Interviewer: The target is a DNA-binding helix-turn-helix protein from the Terrabacteria group, possibly just one domain of it: MNKEEWYMKLGNSLFQARRKSGLSQEAVAEKLGVSRQTVSKWETDETVPDICQSKKMAVFYNMTLDDLIDFDLEQNKIQEIIEKRMNLWKKN

The starting binder is an antibody Fv: VH: EVQLVQSGAEVKKPGASVKVSCEASGYTLTDYDINWVRQATGQGPEWMGWMDPKYDLAGYAQKFQGRVTLTGDTSISTAYMELSSLRSEDTAVYYCARGPDTESRSGDSGLTLWGRGTLVTVSS VL: DIVMTQSPSILSASVGDRVTITCRASQTVYSLLAWYQQKPAEAPKLLIYKASNLESGVPSRFSGSGSGTEFTLTISSLQPDDFGIYYCQQKFESPYNFGQGTKVEIK

Here is the predicted structure of the unmutated complex.
Amino acid sequence: MNKEEWYMKLGNSLFQARRKSGLSQEAVAEKLGVSRQTVSKWETDETVPDICQSKKMAVFYNMTLDDLIDFDLEQNKIQEIIEKRMNLWKKN
Amino acid sequence: EVQLVQSGAEVKKPGASVKVSCEASGYTLTDYDINWVRQATGQGPEWMGWMDPKYDLAGYAQKFQGRVTLTGDTSISTAYMELSSLRSEDTAVYYCARGPDTESRSGDSGLTLWGRGTLVTVSS
Amino acid sequence: DIVMTQSPSILSASVGDRVTITCRASQTVYSLLAWYQQKPAEAPKLLIYKASNLESGVPSRFSGSGSGTEFTLTISSLQPDDFGIYYCQQKFESPYNFGQGTKVEIK
């Protein structure tokens, strides 16, 4: 799995986790002290939140940072790739 | 014609469950969220939750958490609302309404298309 | 929960009148507010989204304004088709509550 594949799915995880929490982009922006446009850019993978901003979002959404990053509805595809790597590692 | 076609009126006893269907006609179900809103006689609408049929994700008003389940079946272009442990105060007209485009991150469009409503009556 | 309070509850008006309906939120909702019209025995119909954007197909006599906690819906010249109940809804945070409604009726 290449780095771009992992990176490209972060925005959708942030978007879907926020929607599940019931917060608008404006509400999250207010809590973080950033603009709504900043949140929008994160959710479209135009920019990436720093680790502190990501941790704060995880707290706001009542989940772990790992759960936030992996929230994407396509987690089955990501998990499948991880299982392939673990199987290859076991063979070696 | 673009429309949301809802299932017919239901009469239930307290403690039962009801499942209301909402068929998308004239557009692709997965292009938009479906919201569920109920309205008791003489009262304003009450938002219950949303369902994203593209990502199979739903969010609920906390009041209904644990009693309502929102689902979709893309193969028949139909969304469902199931409400359990019915009480007399659940008597209302239940609407499905098309919400934001599933690709819209802002989600600030309103509920643009509504079904005609499904009357659910809960009485002993 | 964010409480949406509409005023007046009932508004009596004549055809041709300028009508203004108010919606107040218990905390800021920024511009995340929609207006709906509901006629007897019908589903609500979207008029305005994001406080001031007119939905496609809605007559230009309808307009919305405001931000934060106070919003208005204005009908510049009331028509016979405009009698009914009007609701605001906030989309800032769940539950996305509606106001209790403003009935516009013939004077």

Where do they meet?

Designer: Around target R19, on a helix, and the neighboring G22–S24 loop. H: and L: mark the antibody's heavy and light chains, each numbered sequentially; unprefixed residues are the target's. Heavy-chain loops surround R19, while the light chain holds the target loop and E26. All structures and binding effects here come from prediction, not laboratory measurement.

Interviewer: In the first round, is L:S94->V an upgrade or a downgrade?

Designer: A large predicted downgrade. The CDR-L3 serine sits against G22, hydrogen-bonded backbone to backbone. With valine, no reliable binding arrangement emerges. Its branching next to the backbone may disturb that close fit.

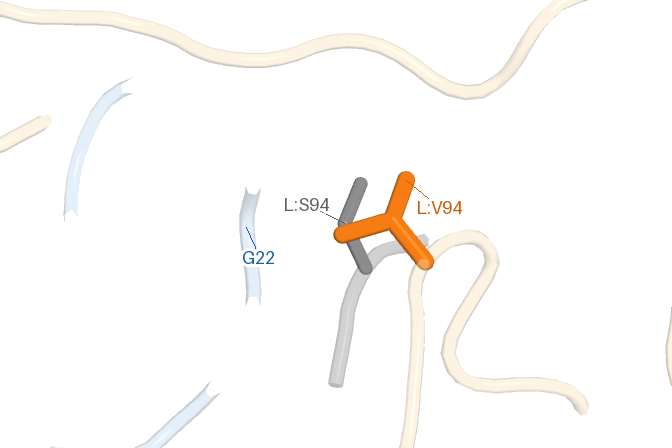
L:S94->V beside G22, with the old side chain gray, the new one orange and the target blue. Here and below, any dashes link polar atoms that lie close in one sampled model; some don't hold up in repeat predictions, and the text doesn't count them.

Interviewer: Does H:R105->H leave affinity intact?

Designer: No, predicted affinity drops. This CDR-H3 arginine lies against F15 and E43 and hydrogen-bonds with R18 and E43. Histidine trades those contacts for a backbone bond to R36, and the antibody shifts, losing a backbone bond with S24. Arginine's reach and charge probably both help.

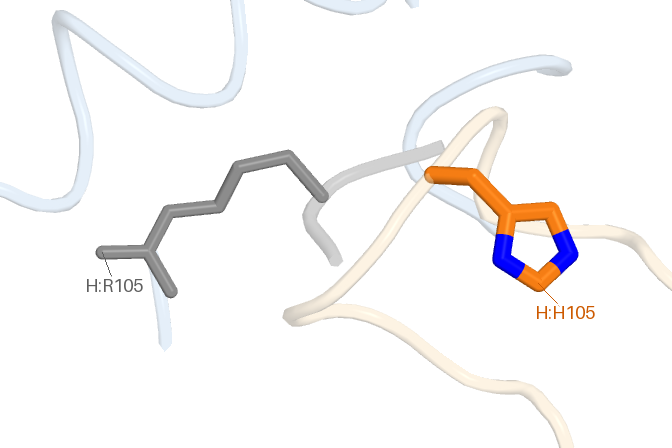
H:R105->H, with no target residue near enough to draw.

Interviewer: How would you describe the impact of H:R105->E?

Designer: Strongly negative, most likely. Arginine's contacts give way to an uncertain docking. Glutamate is shorter and would bring negative charge toward E43, which fits the same explanation.

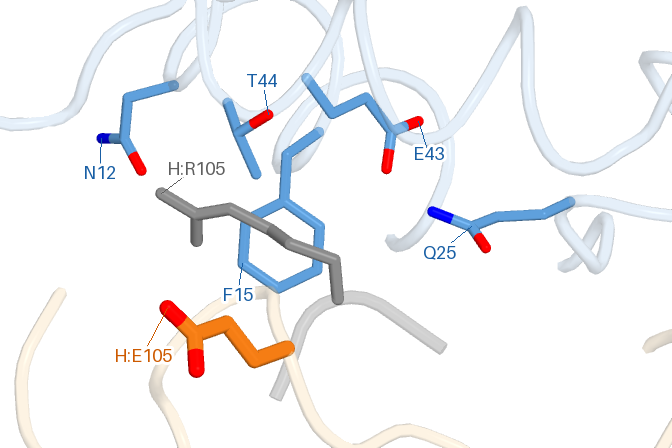
H:R105->E near F15, Q25 and E43.

Interviewer: Next door, is H:S104->F an upgrade or a downgrade?

Designer: A steep downgrade in the prediction. Serine only grazes F15, whereas phenylalanine contacts F15, Q25, E43 and T44. But the antibody moves, and H:R105 loses F15 and its bond to R18. The ring seems to gain contacts at its neighbor's expense.

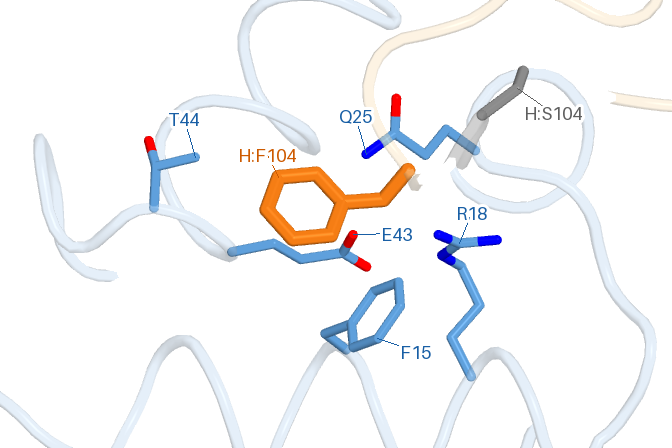
H:S104->F among F15, R18, Q25, E43 and T44.

Interviewer: Does affinity survive H:T102->R?

Designer: It is expected to fall. Threonine, also in CDR-H3, brushes F15 and R19. Arginine finds no lasting partner, and L:Y30 loses E26. Positive charge near R19 may be unwelcome.

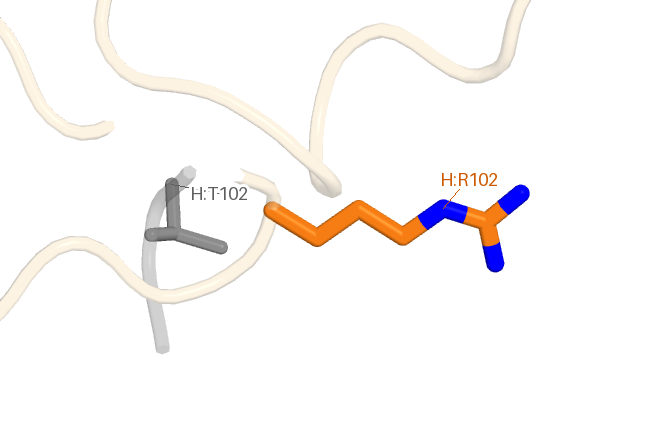
H:T102->R, with no target residue within drawing range.

Interviewer: What effect does L:F92->E have?

Designer: A very negative one, by prediction. This CDR-L3 phenylalanine rests on E26 and A27 while its backbone bonds to S24. The variant has no convincing placement, perhaps because it removes that ring and sets an acid beside E26.

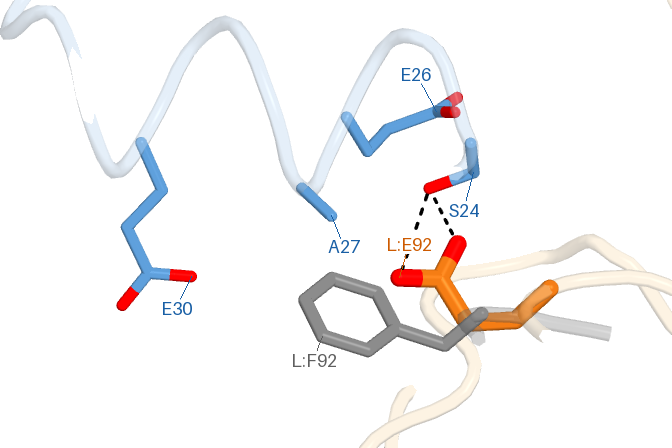
L:F92->E near S24, E26, A27 and E30.

Interviewer: Is L:S94->A a step up or down?

Designer: Neither; a predicted sideways move. Alanine keeps both the packing and the backbone bond with G22, so serine's hydroxyl looks dispensable. The serine stays.

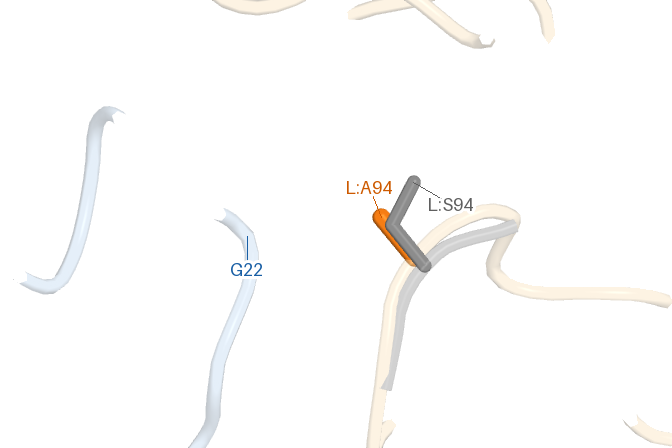
L:S94->A beside G22.

Interviewer: Is affinity preserved with H:D33->R?

Designer: No, modelled affinity drops sharply. The CDR-H1 aspartate forms a salt bridge with R19. Arginine would turn that attraction into repulsion, which plausibly explains why no dependable complex appears.

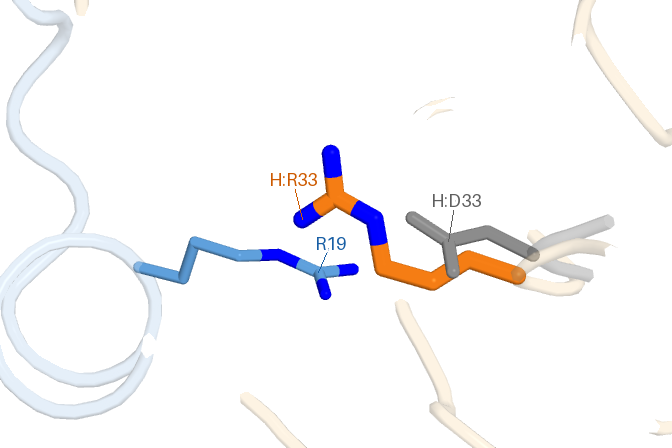
H:D33->R beside R19.

Interviewer: How does H:D56->Y affect binding?

Designer: Positively, most likely. The CDR-H2 aspartate has no steady partner. Tyrosine lies against Q79, I82, E83 and M86, and the backbone of H:K54 gains a bond to Q79. A broad ring seems suited to this partly hydrophobic helical surface. This becomes the best design so far.

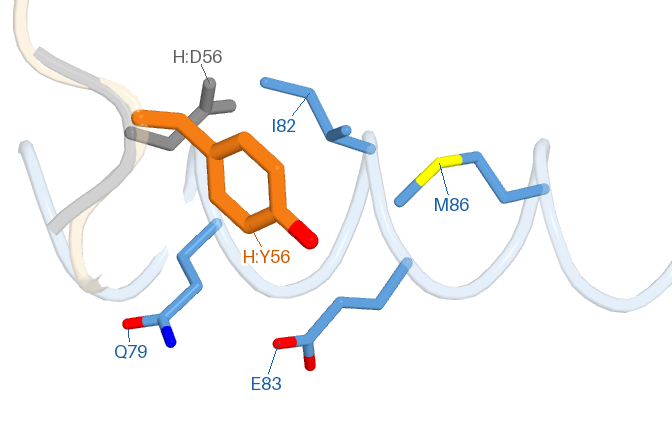
H:D56->Y against Q79, I82, E83 and M86.

Interviewer: On that design, is L:L32->N an upgrade or a downgrade?

Designer: Neither, as computed. In CDR-L1, leucine's packing on E26 becomes a hydrogen bond from asparagine, apparently an even exchange. Leucine remains.

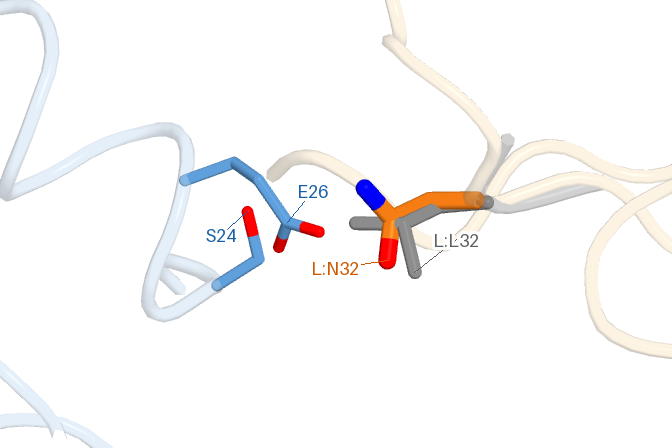
L:L32->N near S24 and E26.

Interviewer: Does L:S94->Y leave affinity intact?

Designer: No, predicted affinity declines. Tyrosine keeps the G22 contacts, adds S21 and bonds to the backbones of R19 and K20, so the contacts don't explain the loss. Alongside valine and alanine, it suggests that small residues fit best here.

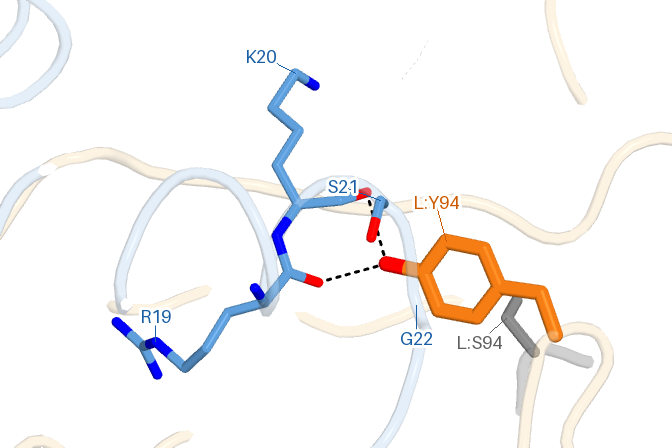
L:S94->Y near R19, K20, S21 and G22.

Interviewer: What is the impact of H:A58->M?

Designer: Strongly negative, in all likelihood. The backbone of this CDR-H2 alanine bonds to K20. Methionine makes no stable contact, and H:Y56 loses Q79. The long side chain may unsettle the loop.

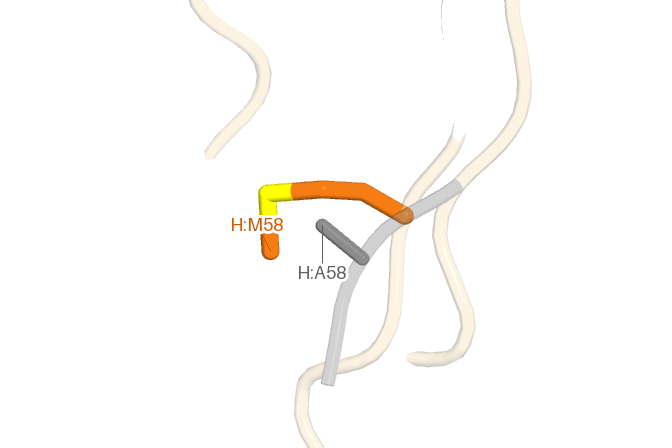
H:A58->M, with no target residue close enough to show.

Interviewer: Is H:D52->L an upgrade or a downgrade?

Designer: A predicted upgrade. This CDR-H2 aspartate forms a salt bridge with R19; leucine instead packs against both R19 and F15. H:Y55 and H:Y56 gain backbone bonds to Q75, while the bonds from H:K54 to Q79, H:A58 to K20 and H:R105 to E43 disappear. Hydrophobic packing may be worth more here, with H:D33 still balancing R19's charge. The best design so far now carries H:D56->Y + H:D52->L.

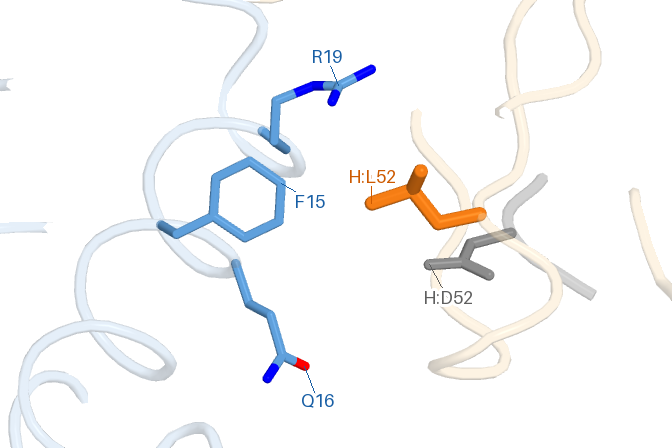
H:D52->L near F15, Q16 and R19.

Interviewer: Does affinity hold with L:L32->R?

Designer: Yes, it is expected to stay about level. Where leucine simply touches E26, arginine adds a salt bridge and reaches S24, and H:R105 regains its E43 bond. The cost of taking charged groups out of water may offset the gains. Leucine stays.

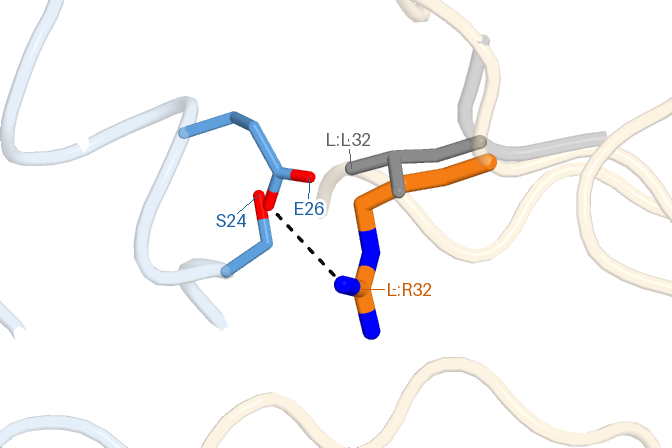
L:L32->R near S24 and E26.

Interviewer: How would you rate the impact of H:A58->N?

Designer: Negligible, most likely. Alanine now only skims K20. Asparagine restores the backbone bond there, and H:R105 bonds to E43 again, without clear benefit. It may be easier to accommodate than methionine, though the surrounding design differs. Alanine is kept.

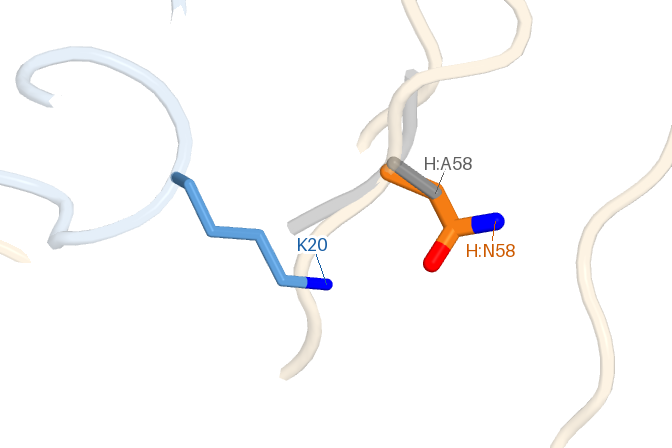
H:A58->N beside K20.

Interviewer: Is H:W50->Y a step up or down?

Designer: A step up, as modelled. The CDR-H2 tryptophan only packs on R19. Tyrosine keeps that packing and hydrogen-bonds to both its side chain and backbone, while H:R105 recovers the E43 bond. A ring tipped with a hydroxyl appears to suit this arginine. The replacement joins the best design so far.

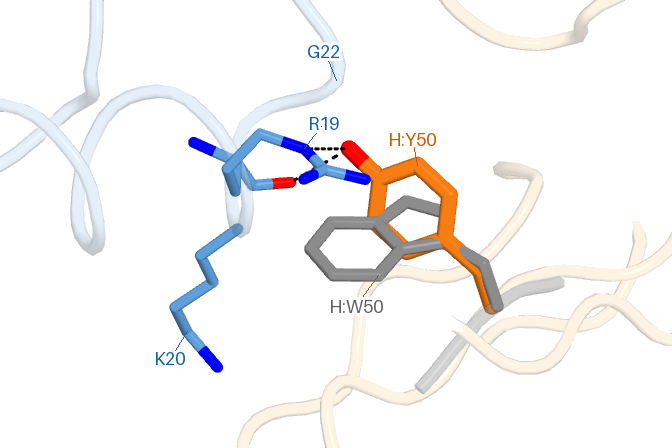
H:W50->Y near R19, K20 and G22.

Interviewer: Does H:Y50->V leave affinity intact?

Designer: No, predicted affinity plunges, and no trustworthy docking remains. Valine has neither the hydroxyl that bonds to R19 nor the ring both aromatics lay against it. The ring is probably the greater loss, since tryptophan manages without those bonds. Tyrosine stays.

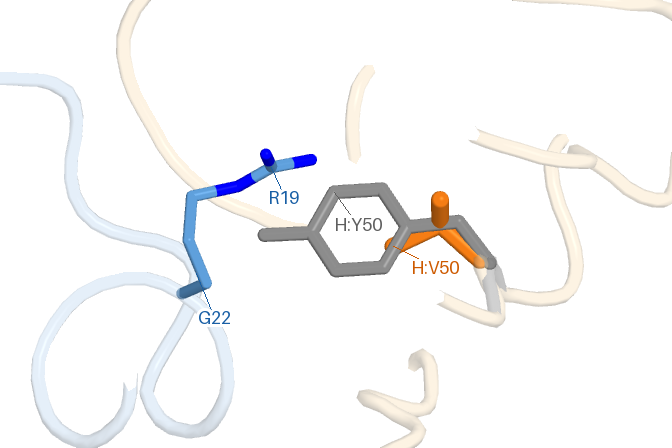
H:Y50->V near R19 and G22.

Interviewer: Which design comes out best overall?

Designer: The one with H:W50->Y + H:D52->L + H:D56->Y, all in CDR-H2. It is predicted to bind far better than the start, with a confidently modelled interface that extends to framework residues H:D73 and H:S75, against M86 and K90.

Its sequence is: VH: EVQLVQSGAEVKKPGASVKVSCEASGYTLTDYDINWVRQATGQGPEWMGYMLPKYYLAGYAQKFQGRVTLTGDTSISTAYMELSSLRSEDTAVYYCARGPDTESRSGDSGLTLWGRGTLVTVSS VL: DIVMTQSPSILSASVGDRVTITCRASQTVYSLLAWYQQKPAEAPKLLIYKASNLESGVPSRFSGSGSGTEFTLTISSLQPDDFGIYYCQQKFESPYNFGQGTKVEIK

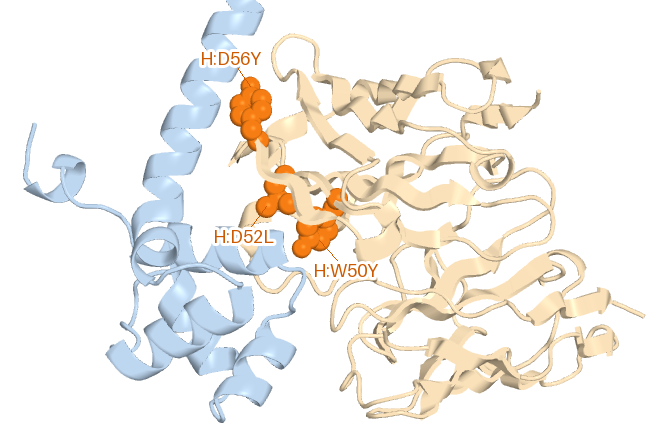
The final complex, with the target pale blue, the binder pale orange and the changed side chains as orange spheres.

Interviewer: So what does this target want from a binder?

Designer: The predictions favor surrounding R19 with an acid at H:33, an aromatic at H:50, preferably tyrosine, and leucine at H:52, which also covers F15. They favor tyrosine at H:56 against Q79 and I82, and arginine at H:105 near F15 and E43. Along the G22–S24 loop, they favor backbone hydrogen bonds, with phenylalanine at L:92 and serine or alanine at L:94. L:32 tolerates several kinds of side chain.

They disfavor positive charge near R19, acids at H:105 and L:92, valine at H:50, bulk or branching at L:94, and large hydrophobic residues at H:104 and H:58. Extra contacts alone don't ensure better predicted binding, especially when they displace the ones already holding the target.